# Designing a minibinder for a flavodoxin-like protein

The target is a flavodoxin-like domain-containing protein from a Chitinophagaceae bacterium.

Target sequence: MNTMMTDEQLDNLLAKDEKPPVWILYGTHTGNSEQLAKDTAEEFSKKGVNAHISNMEDFDTNLLSDIRRLLIIVSTDGEGEPPLMAEDLLEYLQSEKAPDLSGLSYSILALGDTTYFDFCQAGKDFDSALEKLGAKRILNRMDCDVDFEENYKEWIDTLLKMETC

Starting binder: MSFEEEMKIRVEEFRKEVEKFVKEGGKILNYTIIFSNPPEDPKEREKVYNEILLEIAQYVRIIKELNLKMTVWLNEYKHAFVVTIIVKPKQ

Co-folded model of the target and the binder:
């Protein structure tokens, strides 16, 4: 260990947030949503914004009441189902146990495939659940087909412009 | 498992991820660690906070050993402590 620092000196190394941190939660079938969530966290980090990234399976739902800014990146399979890792969080948000989220701002990037009937259904379900709980949609959900790169760029560029205002 | 034993596992996982980042020529890495369900008692919460600071010192050591830059946040929430680490090459 190269440091002989006290607890107070270590605490002084910590960065300070100027805005509430952004929480980025992802649910993925094949890894694309995970990669886009990582890319998103990197973009916020480039602007000096604290961004927490987590898969949905490891996310403790008790934390929902602490979150002020939320980004969800989630895929849907050919049967309209969310990823396995997203099931518990979605079920919780749809349940009577879910808290009031009127202090939470959010946006959703949804990945899907237009050849299937239930295009982006998981993202739509998250969007509906959050809205019902009082959360504020700061940017309309982006529903992406298999060629998601242009839609993602539009979505993230818009969000990053909001950070500079 | 003790906090120290868990810390050793997390620190080794962090090292592996940073070494991969360097090998791949990465430009920026965001790494998040969530410590869920801290105690409600303020004295016990302070103990956890200080244990996390000691863990952060291990991350600082790794970044210095690999000749990289870092920024670190430690956020306290009612139901978690969250450490966010940003890693960049030196310029």

All structures and binding effects described here come from prediction, not from measurement.

## 1. What does Tyr49Trp do in the binder's second helix?

The candidate ranks worse than the starting design, which remains the template. Tyr49 hydrogen-bonds to target Asp11, whereas tryptophan finds no lasting partner. Contacts made elsewhere apparently fail to compensate.

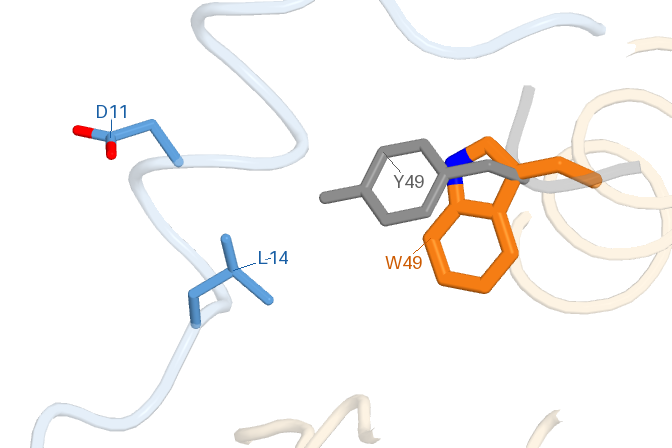
Tyr49Trp near target Asp11 and Leu14, with the old side chain gray, the new one orange and target residues blue. Each close-up shows one of several predicted models, with close polar atoms joined by dashes; the text counts only contacts that most of the models share.

## 2. How do Ser36Val, His79Asn and Thr84Trp fare together?

This candidate is far less likely to bind, by the model, and cannot be placed reliably. In the template, Ser36 grazes target Asp60, His79 meets target Asn62 and Asp66, and Thr84 hydrogen-bonds to target Asn50 and His52. Tryptophan may be too bulky for that strand position, but its effect is not isolated.

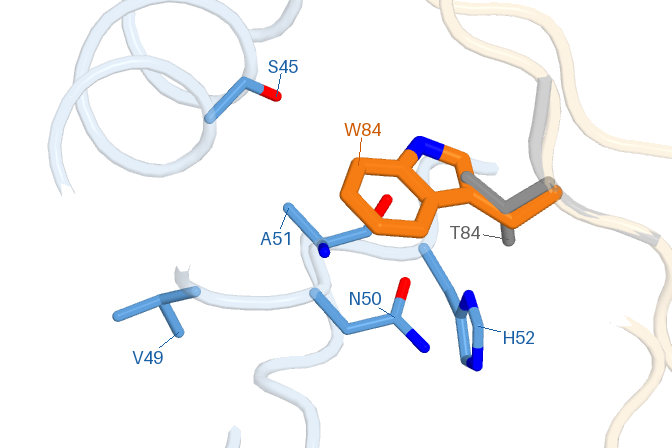
Thr84Trp beside target Ser45, Asn50, Ala51 and His52.

## 3. What happens with Tyr49Phe?

It ranks worse. Phenylalanine keeps the ring but lacks the hydroxyl that bonds to target Asp11, and binder Ala57 also leaves target Leu10. Both replacements for Tyr49 suggest that a polar link to Asp11 helps this template.

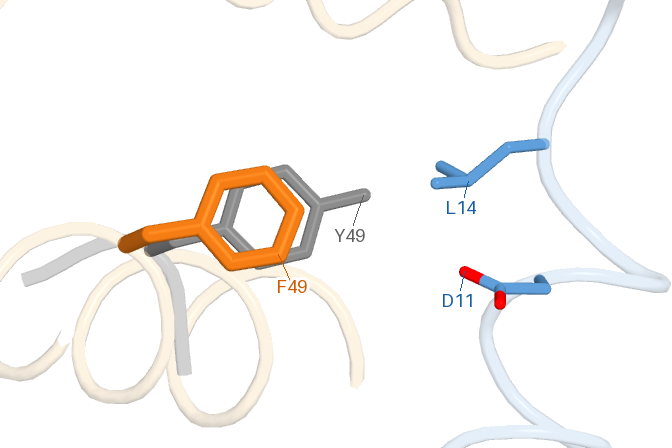
Tyr49Phe near target Asp11 and Leu14.

## 4. Does Arg61Glu, further along the helix, matter?

The candidate is expected to be a stronger binder and becomes the template. Arg61 only brushes target Met1 and Asn2, and glutamate makes no persistent contact, so the contacts leave the gain unexplained.

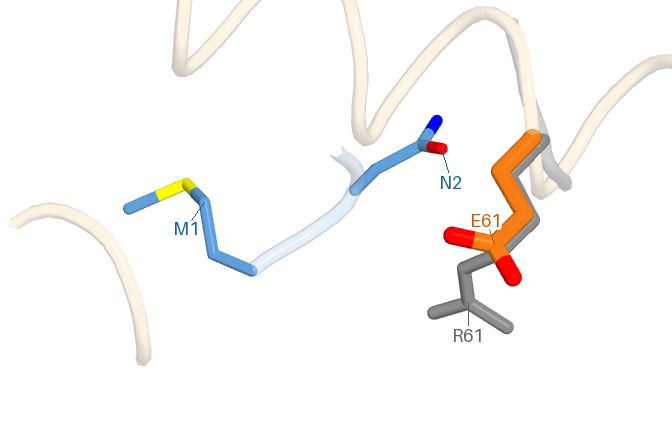
Arg61Glu near target Met1 and Asn2.

## 5. What comes of combining Lys27Asp, Asn30Pro and Leu53Lys?

The combination ranks better, and all three mutations join Glu61 in the template. On the first strand, Asn30 touched target Ala41 and hydrogen-bonded to Ser45 and the Ala51 backbone. Proline trades those bonds for packing against target Lys38, Ala41, Glu42 and Ile53.

In the second helix, Leu53 rested on target Leu10. Lysine instead forms salt bridges with target Asp7 and Asp11, while Tyr49 releases Asp11. Loop position 27 has no stable contact before or after. Broader packing and complementary charge are both plausible causes, but the credit cannot be divided.

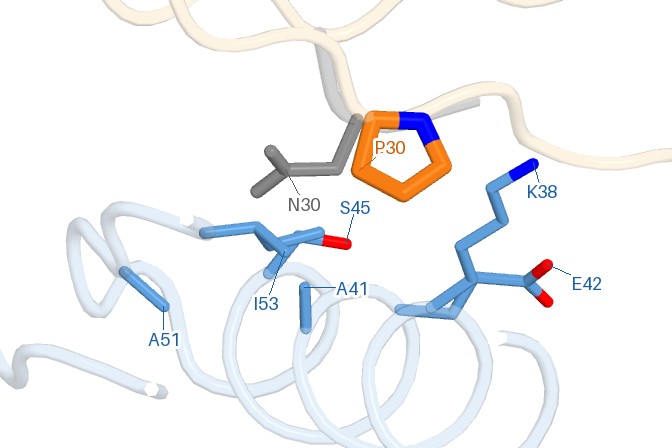
Asn30Pro among target Lys38, Ala41, Glu42, Ser45, Ala51 and Ile53.

## 6. How does the template respond to Lys53Arg, Glu65Leu and Tyr77Lys?

Predicted binding is much weaker, with no trustworthy placement. Arginine preserves the charge that Lys53 offers the target's aspartates, and helix residue Glu65 has no regular partner. That makes Tyr77Lys the likeliest suspect: it removes a second-strand ring that lies against target Trp23, His52 and Asp66 and hydrogen-bonds to His52.

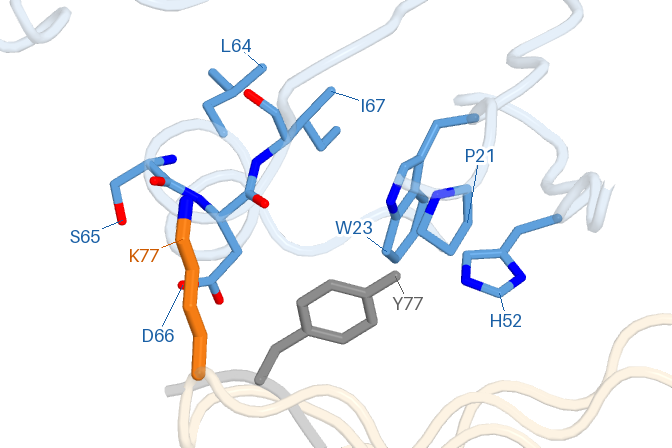
Tyr77Lys laid onto the template's pose, near target Trp23, His52 and Asp66.

## 7. What is the effect of Ala80Met on the third strand?

The candidate ranks far worse. Ala80 sits against target Leu63, and methionine additionally reaches Trp23 and Asp66. However, binder Lys78 and His79 lose hydrogen bonds to Asp66, and His79 leaves Leu63. The longer side chain probably displaces this neighboring loop, so extra contact at one position can cost more than it earns.

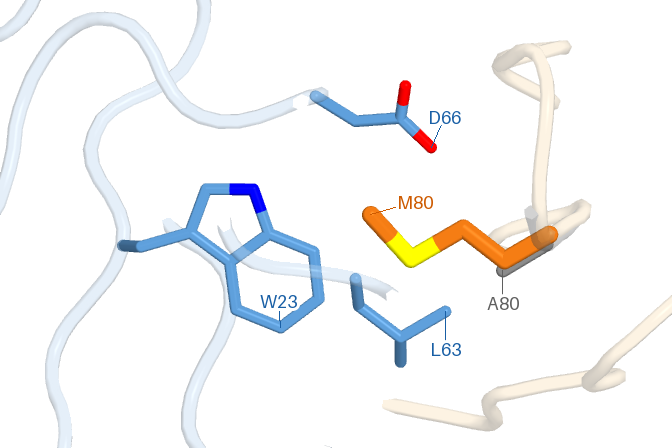
Ala80Met beside target Trp23, Leu63 and Asp66.

## 8. Where do Pro30Ser, Thr32His and Leu74Val lead?

They give a candidate expected to be a much weaker binder. Serine exchanges proline's broad packing for a hydrogen bond to target Glu42. His32 still touches target Ile53 but loses threonine's bond to its backbone and the contact with His52. Val74, like leucine, meets target Leu14, which points toward the first-strand mutations without proving them responsible.

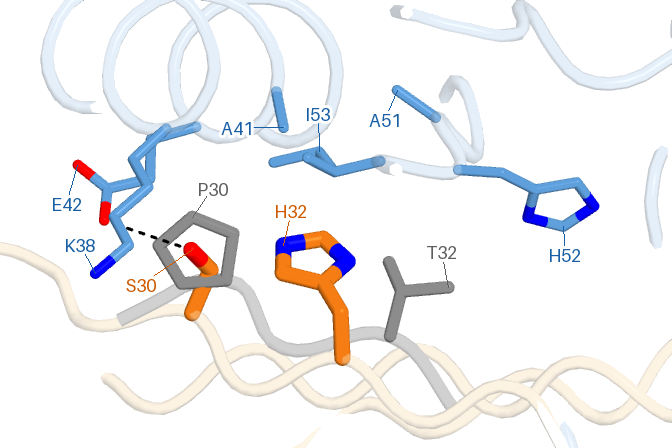
Pro30Ser and Thr32His near target Lys38, Ala41, Glu42, His52 and Ile53.

## 9. What about Asn50His, Glu61Lys and Thr84Tyr?

By the model, binding becomes far less likely. His50 hydrogen-bonds to target Asp7, which asparagine only skimmed, and position 61 stays unengaged. Tyr84 replaces threonine's bonds to target Asn50 and His52 with packing there and bonds to Ser45 and the Ala51 backbone. Meanwhile, binder Pro30 and Thr32 stop packing against target Ile53. The ring may disturb the adjacent strand, though restoring a positive charge at 61 could also contribute.

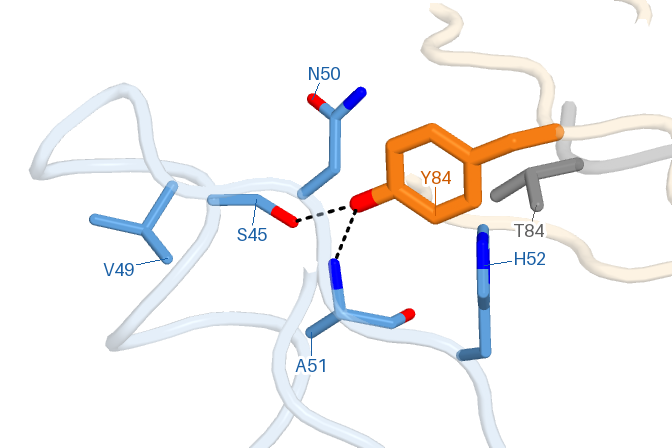
Thr84Tyr beside target Ser45, Asn50, Ala51 and His52.

## 10. How do Ser36Lys, Asn37Lys and Asn75His compare with the template?

Together they rank far worse. Lys36 leans more fully on target Asp60 than serine did, but Lys37 loses asparagine's hydrogen bond to it, and neither forms a salt bridge. On the second strand, His75 touches target Pro21 and gives up asparagine's bonds to Asp17 and Asn50. Short amides may suit these sites better, although no mutation is tested alone.

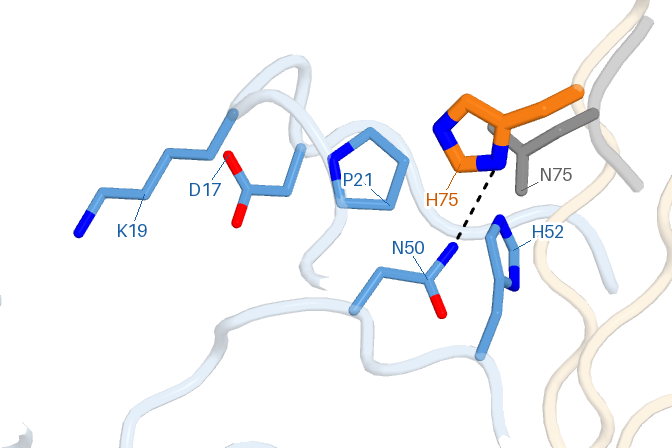
Asn75His near target Asp17, Pro21, Asn50 and His52.

## 11. What follows from Lys53Glu, Tyr77Trp and Ile86Leu?

A much weaker binder is expected, and its position on the target is uncertain. Glu53 puts negative charge where lysine paired with target Asp7 and Asp11, which could cause repulsion. Tryptophan also removes the Tyr77 hydroxyl near target His52, and leucine reshapes a side chain that lay against target Ser45. Any of these could contribute.

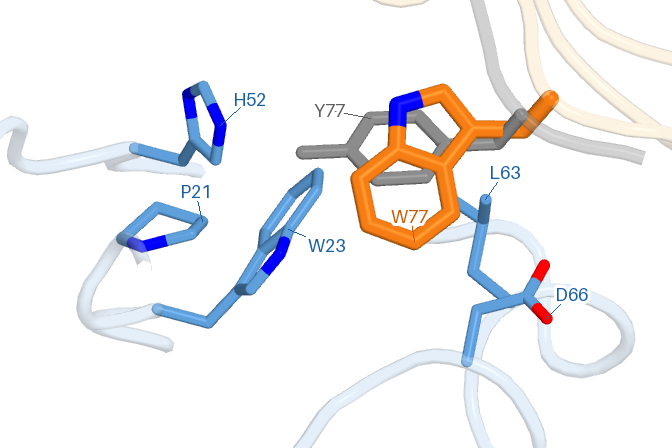
Tyr77Trp near target Pro21, Trp23, His52, Leu63 and Asp66.

## 12. What do Thr32Met, Glu65Val and Ala80His change?

The candidate ranks far below the template. Met32 keeps threonine's packing on target His52 and Ile53 but loses the bond to the Ile53 backbone. His80 retains target Leu63 and bonds to Asp60, which binder Asn37 releases. Position 65 stays out of contact. A lost anchor at 32 and crowding at 80 would both fit earlier candidates.

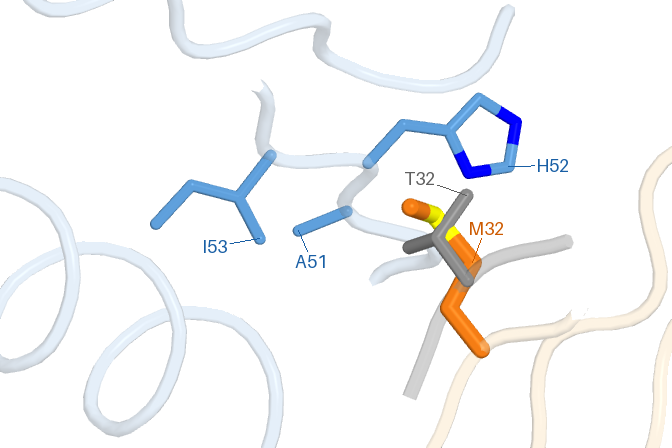
Thr32Met beside target Ala51, His52 and Ile53.

## 13. How does the binder take Pro30Val, Ala80Glu and Thr84Val?

It is far less likely to bind, by the model, and shifts on the target. Val30 touches target Glu42 and Lys46, abandoning the rest of proline's patch, and Glu80 loses target Leu63. Val84 resembles threonine in shape but cannot make its hydrogen bonds, and only grazes target Ser45. With the whole binder moved, these losses cannot be traced to one mutation.

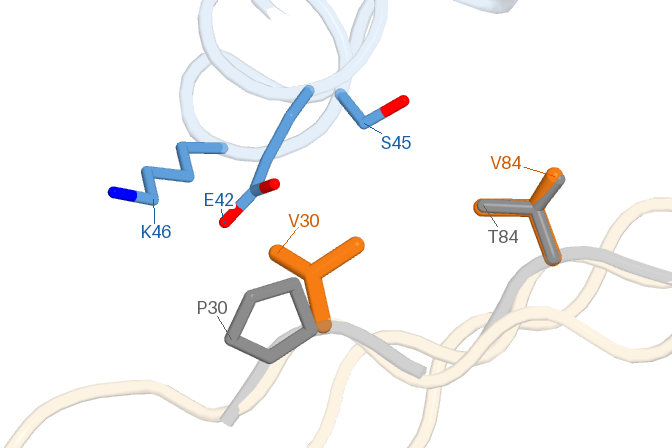
Pro30Val and Thr84Val near target Glu42, Ser45 and Lys46, with the old binder laid onto the new pose.

## 14. What does Tyr77Phe do alone?

This candidate ranks far worse. Phenylalanine still touches target Asp66 but loses both the hydrogen bond to His52 and the packing against Trp23 and His52. Binder Lys78 and His79 also lose bonds to target Asp66 and Asn62, respectively. The hydroxyl seems to position the ring and, through it, the following loop.

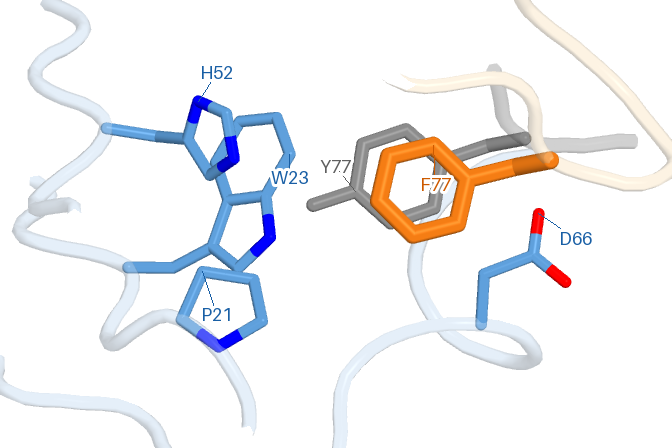
Tyr77Phe near target Pro21, Trp23, His52 and Asp66.

## 15. And Tyr77Arg?

Predicted binding is again much weaker, and no dependable arrangement emerges. Arginine can donate hydrogen bonds and could in principle pair with target Asp66, yet it apparently cannot replace tyrosine against Trp23 and His52. The site seems to need ring and hydroxyl together.

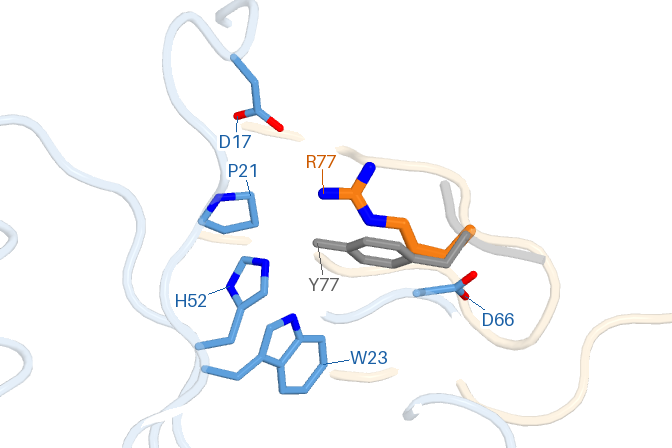
Tyr77Arg near target Asp17, Trp23, His52 and Asp66.

## 16. What is the result of Val82Tyr on the third strand?

It ranks far worse. Tyrosine touches target Trp23 and His52 just as valine does, but binder Pro30 loses target Ala41 and Ile53, and Thr32 stops packing on His52. The larger ring probably pushes the neighboring strand out of place.

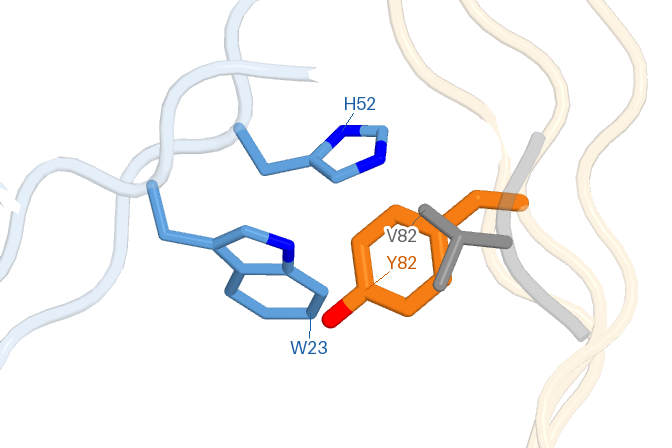
Val82Tyr beside target Trp23 and His52.

## What does this target want from a binder?

The best design is candidate 5, carrying Lys27Asp, Asn30Pro, Leu53Lys and Arg61Glu. It ranks far better than the start, and its interface is predicted with confidence.

Final binder: MSFEEEMKIRVEEFRKEVEKFVKEGGDILPYTIIFSNPPEDPKEREKVYNEIKLEIAQYVEIIKELNLKMTVWLNEYKHAFVVTIIVKPKQ

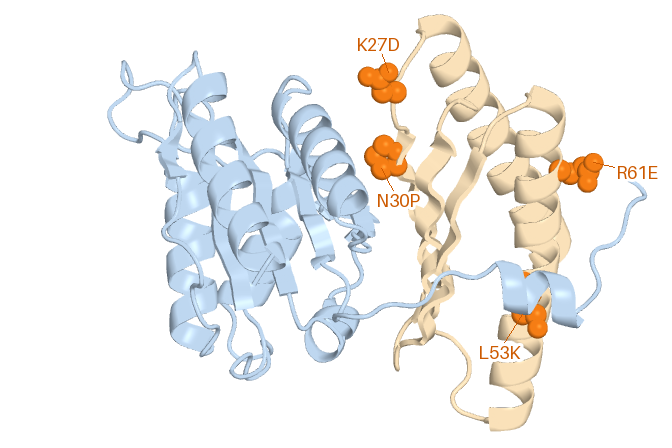
The final complex, with the target pale blue, the binder pale orange and side chains that differ from the start as orange spheres.

The predictions favor a close-fitting sheet around target Trp23, Asn50, His52 and Ile53. Single mutations give the firmest guidance: keep tyrosine at binder position 77 and small side chains at 80 and 82.

Combined mutations suggest, less certainly, keeping threonine at 32 and 84 and asparagine at 37 and 75 for their hydrogen bonds. They also favor Pro30 packed by target Ala41 and Ile53, and Lys53 facing target Asp7 and Asp11. Glutamate is preferred over arginine at 61, for no evident reason.

The model also has binder residues 72 to 74 lying along target Leu13 to Asp17, though these are scarcely tested, and the Lys78 and His79 loop holding target Asp66. The predictions argue against bulk that unseats this loop or a neighboring strand, against removing well-placed hydroxyls, and tentatively against negative charge at 53.